User: The target is the NTP pyrophosphohydrolase MazG putative catalytic core domain-containing protein from Clostridia.

Target sequence: MDKKSQEFKNLIYDLANGSLDLAHFPVAESKYVENEYEEGKLCSNLYSEMRDAYDRICTRLGKSDQEDRDVEIIINNLLDIGKYLSMKMYDYGYLFSTNKI

Starting antibody Fv, numbered sequentially along each chain: VH: EVQLVQSGAEVKKPGESLKISCKGSGYTSTYSFTGWVRQMPGKGLEWMGVIDLDLGDTRYSPSFQGQVTISADKSISTAYLQWSSLKASDTAMYYCARQAQPSKSFLNREHKIVWGKGTTVTVSS VL: QSVLTQPPSASGTPGQRVTISCSGSSSNIGSSNVYWYQQLPGTAPKLFIYRNNERPSGVPDRFSGSKSGTSASLAISGLRSEDEADYYCAALDKSQQKPVFGTGTKVTVL

The two are predicted to dock like this:
Amino acid sequence: MDKKSQEFKNLIYDLANGSLDLAHFPVAESKYVENEYEEGKLCSNLYSEMRDAYDRICTRLGKSDQEDRDVEIIINNLLDIGKYLSMKMYDYGYLFSTNKI
Amino acid sequence: EVQLVQSGAEVKKPGESLKISCKGSGYTSTYSFTGWVRQMPGKGLEWMGVIDLDLGDTRYSPSFQGQVTISADKSISTAYLQWSSLKASDTAMYYCARQAQPSKSFLNREHKIVWGKGTTVTVSS
Amino acid sequence: QSVLTQPPSASGTPGQRVTISCSGSSSNIGSSNVYWYQQLPGTAPKLFIYRNNERPSGVPDRFSGSKSGTSASLAISGLRSEDEADYYCAALDKSQQKPVFGTGTKVTVL
Repeated sequence: MDKKSQEFKNLIYDLANGSLDLAHFPVAESKYVENEYEEGKLCSNLYSEMRDAYDRICTRLGKSDQEDRDVEIIINNLLDIGKYLSMKMYDYGYLFSTNKI
Repeated sequence: EVQLVQSGAEVKKPGESLKISCKGSGYTSTYSFTGWVRQMPGKGLEWMGVIDLDLGDTRYSPSFQGQVTISADKSISTAYLQWSSLKASDTAMYYCARQAQPSKSFLNREHKIVWGKGTTVTVSS
Repeated sequence: QSVLTQPPSASGTPGQRVTISCSGSSSNIGSSNVYWYQQLPGTAPKLFIYRNNERPSGVPDRFSGSKSGTSASLAISGLRSEDEADYYCAALDKSQQKPVFGTGTKVTVL
């Protein structure tokens, strides 16, 4: 398996991000990669705090549907930045672990 | 518009080969997993196996290992379920399922599962 | 082979609450999220509950899920004639590293 491929990196990211439905689509790599959004883990707690804060902002802004385009842009862009940096960190980890630099 | 299009109903005799298909439309990603589920007449749902269309890896339920072949053609977003020699006990409805592409929205961490309408396979002597 | 055990049938009159149990083990329900499917006759399964107690968009709030120990439950409050269907639980079995489905429960509206 090509552990440098974009497909493999996507799989590892999706496992860690809890994006994959392992109850229906099991993969072998789930033995080694934990879902960081499991109950009680840091990412789960931070997500809950973000959700609560978003709800409070929408209430203050009078949003009857509890949605706000600008707050969604802020959150989604931060998540996209995190994903991008995560992929870069994988590449650097591979580089430094396999090369004598 | 995410849909799974399964191949048409099949009527076969024991010993014949068969390959049925599940084609995704509305998917642009090469990262899709496709699962296969059997439902014998009047019975419940049985997980058969899964293929990763991106990596080509397959996993089978022990009950189906060696009984069927799961394969894919990534270039046309299609998964296949194949028998080399059908038995009357293979008479069933066969569903495929895939996970829909993840939402980019922070608010929607729902795992969306899309099911095909099923392919009826009838094997009678 | 491992399956999740459900009662074969359940019934109620319109407006009643019907509860469907799903019994598993520590390797599946005890350690993994539970999903529930509705299957109307002649149709593909439709996801009604994911992650133990969450509803997908479009599923009425009279459907609710819960999980305790190695058992899960689907409740239908305000039973309606359109709820007459087969219901299946599902979970990942971590010891077998594969999904397992429940045996199915036929809900009849009297």

Reply: All structures and binding changes here are computed, and none has been confirmed by measurement.

User: Suppose I introduce VH Phe33Val+Gln99Lys. Both touch the target's Leu20 and Phe25. VH Phe33 also meets Val27, while VH Gln99 hydrogen-bonds to the backbone of Ser19 and Asp21. What happens to binding?

Reply: Predicted binding drops sharply. No reliable pose emerges, so neither mutation can be singled out. I label binder residues VH or VL; unlabelled residues are the target's.

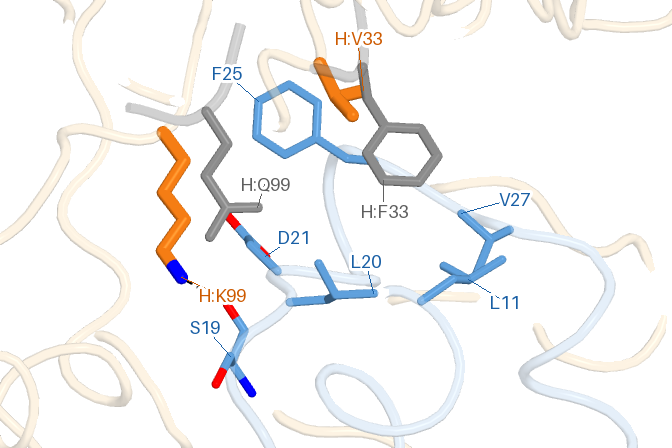
VH Phe33Val+Gln99Lys near Leu20, Asp21 and Phe25, with old side chains gray, new ones orange and target residues blue. Throughout, dashed lines are the polar contacts of just the one model drawn; the discussion ignores those that don't recur across predictions.

User: VH Lys104 grazes Asn76, and VL Tyr35 rests against Asp21, Ala23 and His24. Is VH Lys104His + VL Tyr35Phe a poorer binder than the best design so far?

Reply: Yes, it is predicted to be poorer. VH His104 still grazes Asn76, but VL Phe35 loses Asp21, perhaps for lack of a hydroxyl.

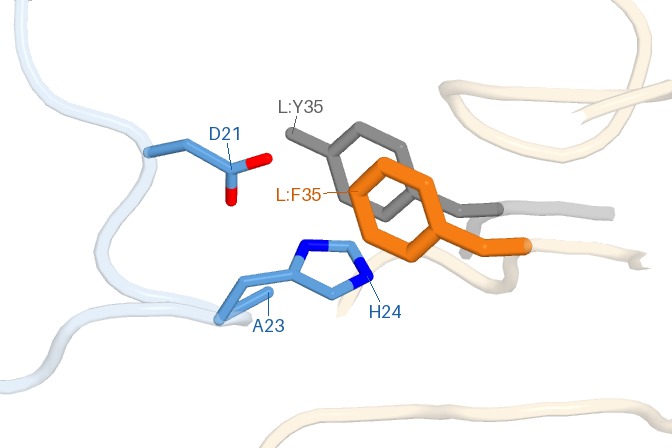
VL Tyr35Phe beside Asp21, Ala23 and His24.

User: Is VH Leu55Ser+Asp57Glu+Arg98Gly an upgrade? The old residues respectively touch Glu7, sit near like-charged Glu29 and brush Phe25.

Reply: No, it's a predicted downgrade. The pose is too uncertain to show why.

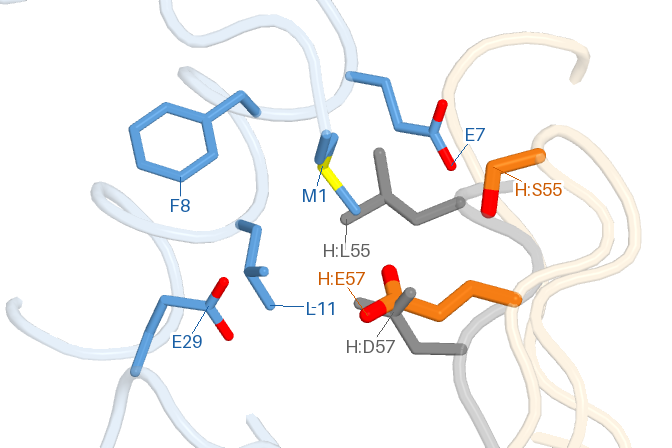
VH Leu55Ser+Asp57Glu near Glu7, Phe8 and Glu29.

User: VH His111 hydrogen-bonds to the Gly18 backbone and touches Ser19 and Asp21. What happens with VH Phe33Leu+His111Ile?

Reply: Predicted binding increases, making this the best design so far. VH Leu33 keeps Phe25 and Val27, VH Ile111 keeps only Asp21, and VL Arg51 takes over the Gly18 bond. That handover may offset a loss, but the contacts don't explain the gain.

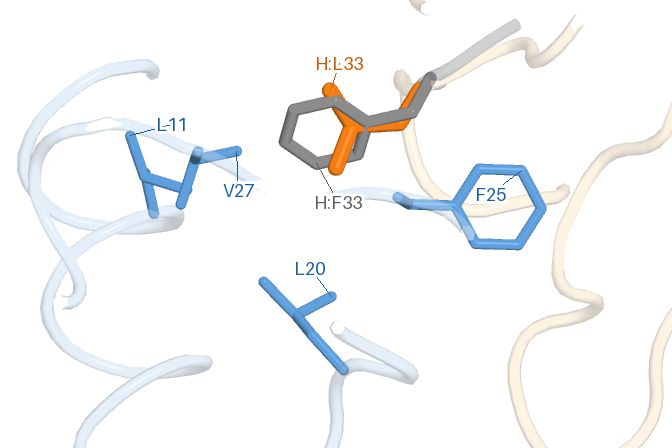
VH Phe33Leu among Leu20, Phe25 and Val27.

User: Is VH Tyr31Thr + VL Asn33Tyr+Gln97Asn a poorer binder? VH Tyr31 lies against Asp14 and Leu20, VL Asn33 has no lasting contact, and VL Gln97 skims Lys31.

Reply: Yes, poorer in the prediction. VL Tyr33 brushes the target and VL Asn97 bonds to the Val27 backbone, but VH Thr31 loses Asp14, possibly because it is shorter.

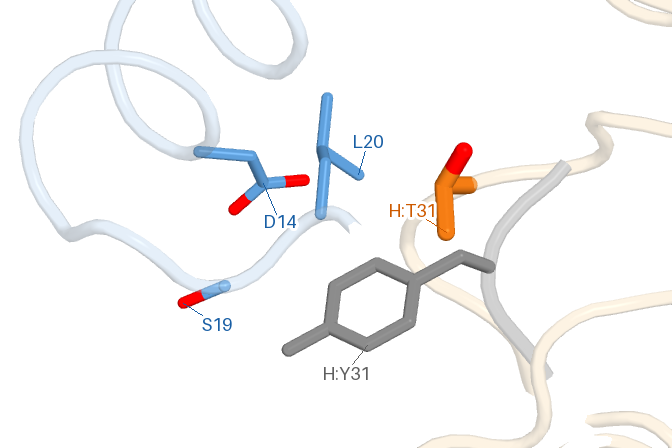
VH Tyr31Thr near Asp14, Ser19 and Leu20.

User: Is VH Tyr31Thr+Ser105Thr + VL Pro99Gly an upgrade? VH Ser105 touches Asn76 and Leu79 and hydrogen-bonds to Asp80. VL Pro99 sits against Ala23, His24 and Pro26.

Reply: No, a computed downgrade. This time VH Thr31 keeps Asp14 and loses Leu20, suggesting threonine cannot span both. VH Thr105 loses the Asp80 bond and VL Gly99 makes only faint contact, so any of the three could contribute.

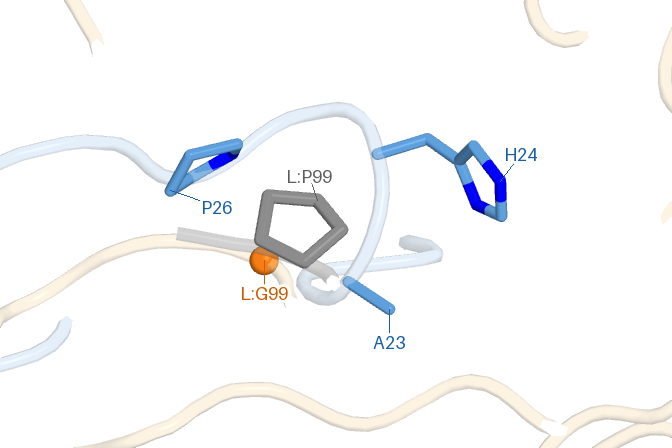
VL Pro99Gly beside Ala23, His24 and Pro26.

User: What does VH Val50Phe+Arg98Ile+Gln99Asn do? VH Val50 touches Phe25 and Pro26, VH Arg98 brushes Phe25, and VH Gln99 makes its two backbone bonds.

Reply: Predicted binding falls steeply. VH Phe50 adds Val27 and VH Ile98 still brushes Phe25, but VH Asn99 loses the Ser19 bond, a plausible cost.

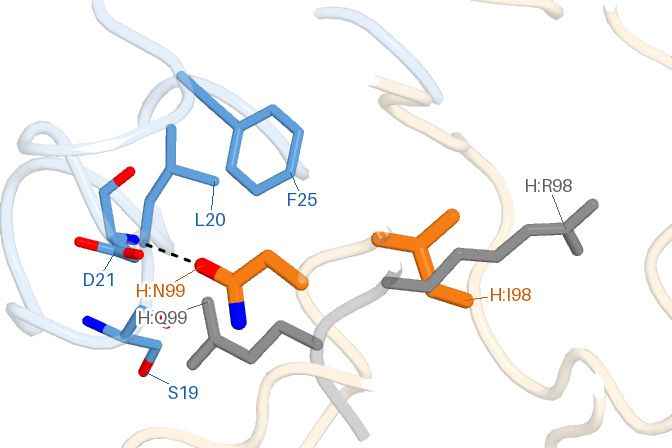
VH Arg98Ile+Gln99Asn near Ser19, Asp21 and Phe25.

User: Is VH Gln99Asn alone, at that same Ser19 and Asp21 site, a poorer binder?

Reply: Yes, it is predicted to be far poorer. Both backbone bonds and the Leu20 contact disappear, leaving Phe25. Asparagine has the same amide but is one carbon shorter, so reach probably matters.

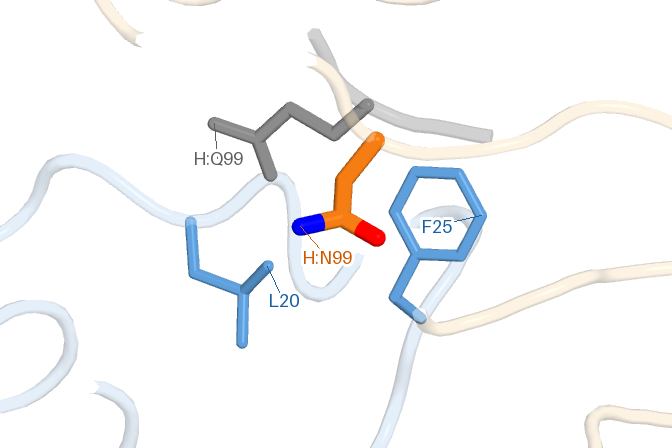
VH Gln99Asn near Leu20 and Phe25, with the old binder laid onto the new pose.

User: Is VH Asp52Asn+Lys104Arg + VL Gln97Asn an upgrade? VH Asp52 has no stable contact, VH Lys104 now forms a salt bridge with Glu72, and VL Gln97 skims Lys31.

Reply: Yes, it's a predicted upgrade and becomes the best design so far. VH Arg104 bridges both Glu67 and Glu72, while VH Asn52 grazes Leu11 and VL Asn97 brushes the stretch around Val27. Arginine's broad charged group may suit the paired acids, though its contribution isn't isolated.

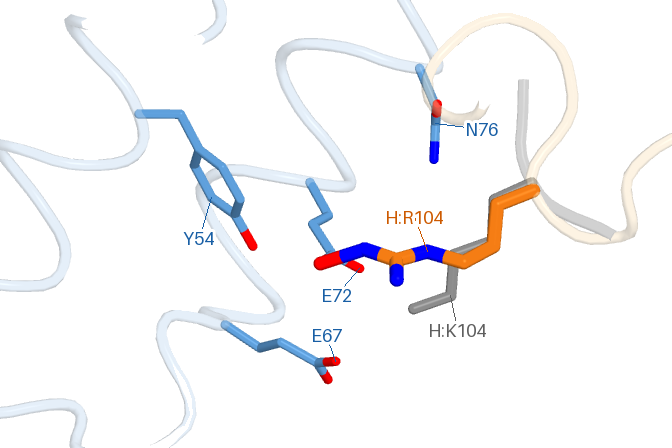
VH Lys104Arg near Glu67, Glu72 and Asn76.

User: The VH Leu107 backbone hydrogen-bonds to Tyr47, and VL Ala91 just reaches Ala23. What happens with VH Leu107Asn + VL Ala91Phe?

Reply: Binding is expected to decrease. VH Asn107 only grazes Tyr47, whose bond passes to VH Phe106, and VL Phe91 adds no contact. A polar residue may fit this helical surface less well, or the new ring may crowd its neighbours.

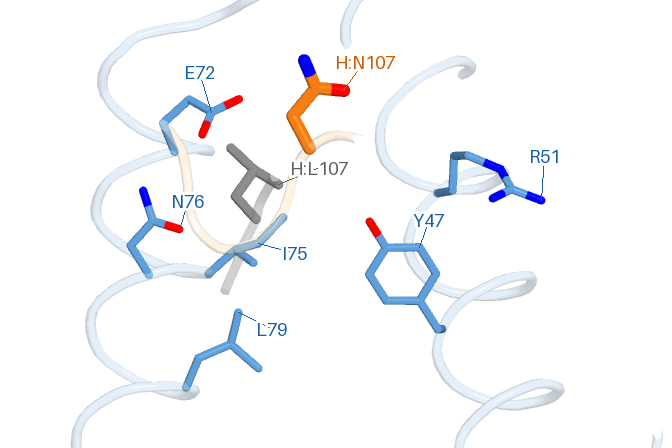
VH Leu107Asn near Tyr47, Arg51 and Glu72.

User: Is VH Leu55Gln+Asn108Ser + VL Ala91Glu a poorer binder? VH Leu55 rests on Glu7 and Phe8, and the other two lightly touch Tyr47 and Ala23, respectively.

Reply: Yes, far poorer by prediction. Those light contacts remain, but VH Gln55 merely skims the target's N-terminal end. The salt bridges from VH Lys74 to Glu7 and VH Arg104 to Glu67 also vanish. Losing a nonpolar partner for Phe8 may be part of the cause.

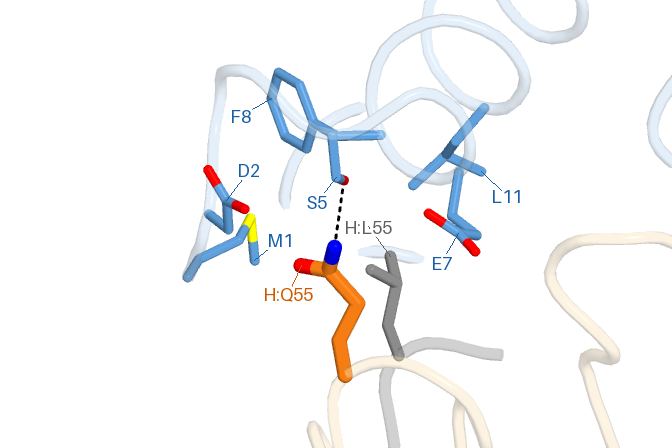
VH Leu55Gln near Met1, Glu7 and Phe8.

User: Is VH Gln101Leu an upgrade? The glutamine has no persistent target contact.

Reply: No, it's predicted to be a sideways move and isn't kept. Leucine finds no partner either, which probably explains the indifference.

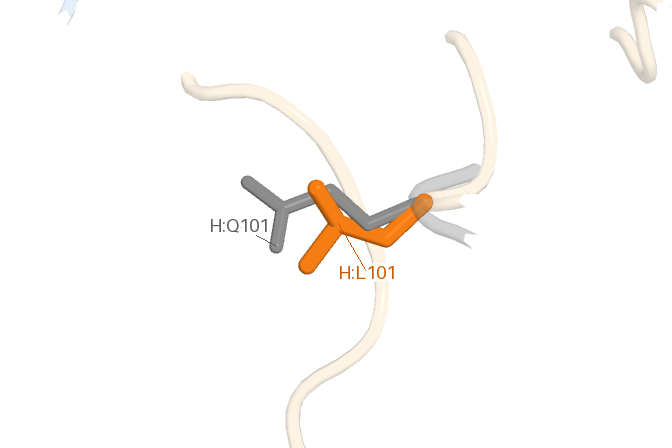
VH Gln101Leu, with no target residue close enough to draw.

User: What if I introduce VH Gln99Asn+Arg104Lys, changing the residues that hold the Ser19 and Asp21 backbone and the Glu67 and Glu72 pair?

Reply: Predicted binding decreases greatly. VH Asn99 keeps only Phe25, and VH Lys104 loses both salt bridges. VH Gln99Asn was very costly alone, so this says little about lysine.

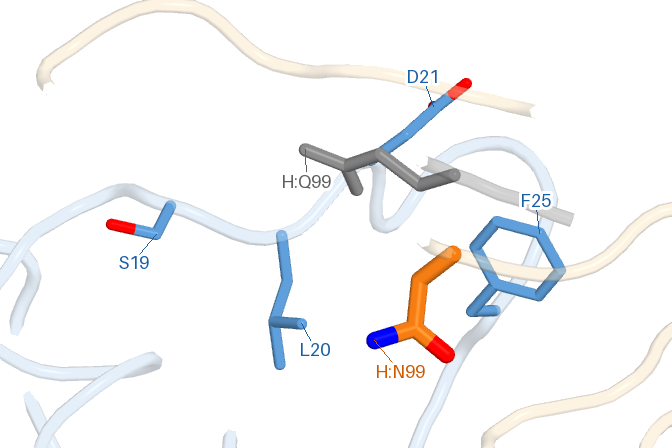
VH Gln99Asn near Ser19, Leu20, Asp21 and Phe25.

User: VL Pro99 still contacts Ala23, His24 and Pro26. Is VL Pro99Phe a poorer binder?

Reply: No, it is predicted to bind better and becomes the best design so far. VL Phe99 keeps Ala23 and His24 but releases Pro26. Elsewhere, VH Leu33 gains Leu20 and VH Leu55 gains Leu11, so the larger ring may help seat the whole interface.

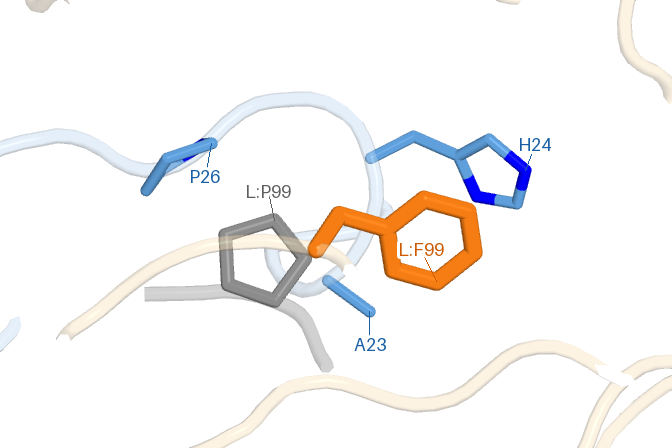
VL Pro99Phe beside Ala23, His24 and Pro26.

User: Is VH Leu107Ser + VL Gln96Glu+Phe99Gly an upgrade? VH Leu107 now lies against Tyr54 and Glu72, VL Gln96 has no regular partner, and VL Phe99 covers Ala23 and His24.

Reply: No, it's a large predicted downgrade. VH Ser107 and VL Gly99 make only glancing contacts, and VL Glu96 makes none. Removing two bulky nonpolar side chains probably costs packing at both sites.

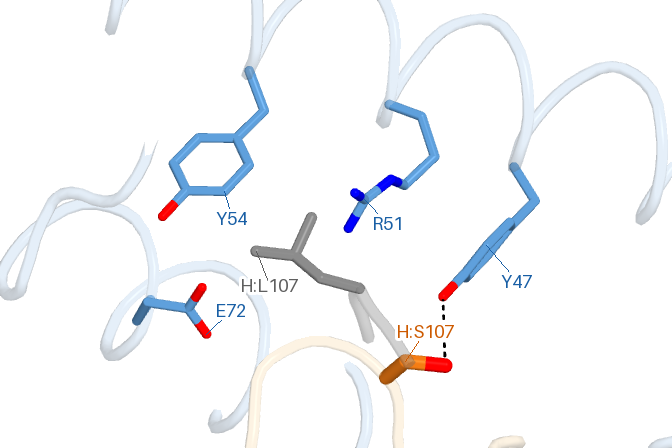
VH Leu107Ser near Tyr47, Tyr54 and Glu72.

User: Which design is best overall?

Reply: The one carrying VH Phe33Leu+Asp52Asn+Lys104Arg+His111Ile + VL Gln97Asn+Pro99Phe. It is predicted to bind far better than the start, with moderate confidence in the interface.

Its sequence: VH: EVQLVQSGAEVKKPGESLKISCKGSGYTSTYSLTGWVRQMPGKGLEWMGVINLDLGDTRYSPSFQGQVTISADKSISTAYLQWSSLKASDTAMYYCARQAQPSRSFLNREIKIVWGKGTTVTVSS VL: QSVLTQPPSASGTPGQRVTISCSGSSSNIGSSNVYWYQQLPGTAPKLFIYRNNERPSGVPDRFSGSKSGTSASLAISGLRSEDEADYYCAALDKSQNKFVFGTGTKVTVL

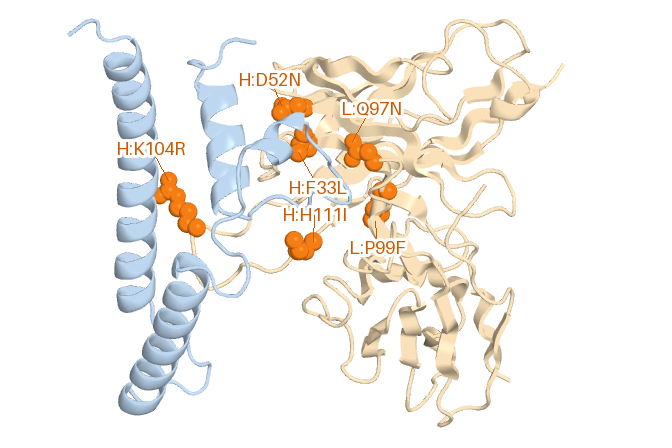
The final complex, with the target pale blue, the binder pale orange and side chains that differ from the start as orange spheres.

User: What does this target want from a binder?

Reply: The predictions favor a close fit to its loop from Ser19 to Val27. Single mutations give the clearest evidence: glutamine at VH 99 to reach the loop's backbone, and phenylalanine at VL 99 against Ala23 and His24. VH Tyr31, VH Leu33 and VL Tyr35 also line this loop.

On the helices, combined mutations tentatively favor leucine at VH 55 by Phe8, leucine at VH 107 by Tyr54, and arginine at VH 104 near the glutamates, although its salt bridges aren't prominent in the final model. VH Phe106 sits among Tyr47, Met50, Ile75 and Leu79, but is never varied.

Above all, the predictions argue against shortening VH Gln99. Less firmly, they disfavor polar replacements for VH Leu55 and VH Leu107, threonine at VH 31 and glycine at VL 99.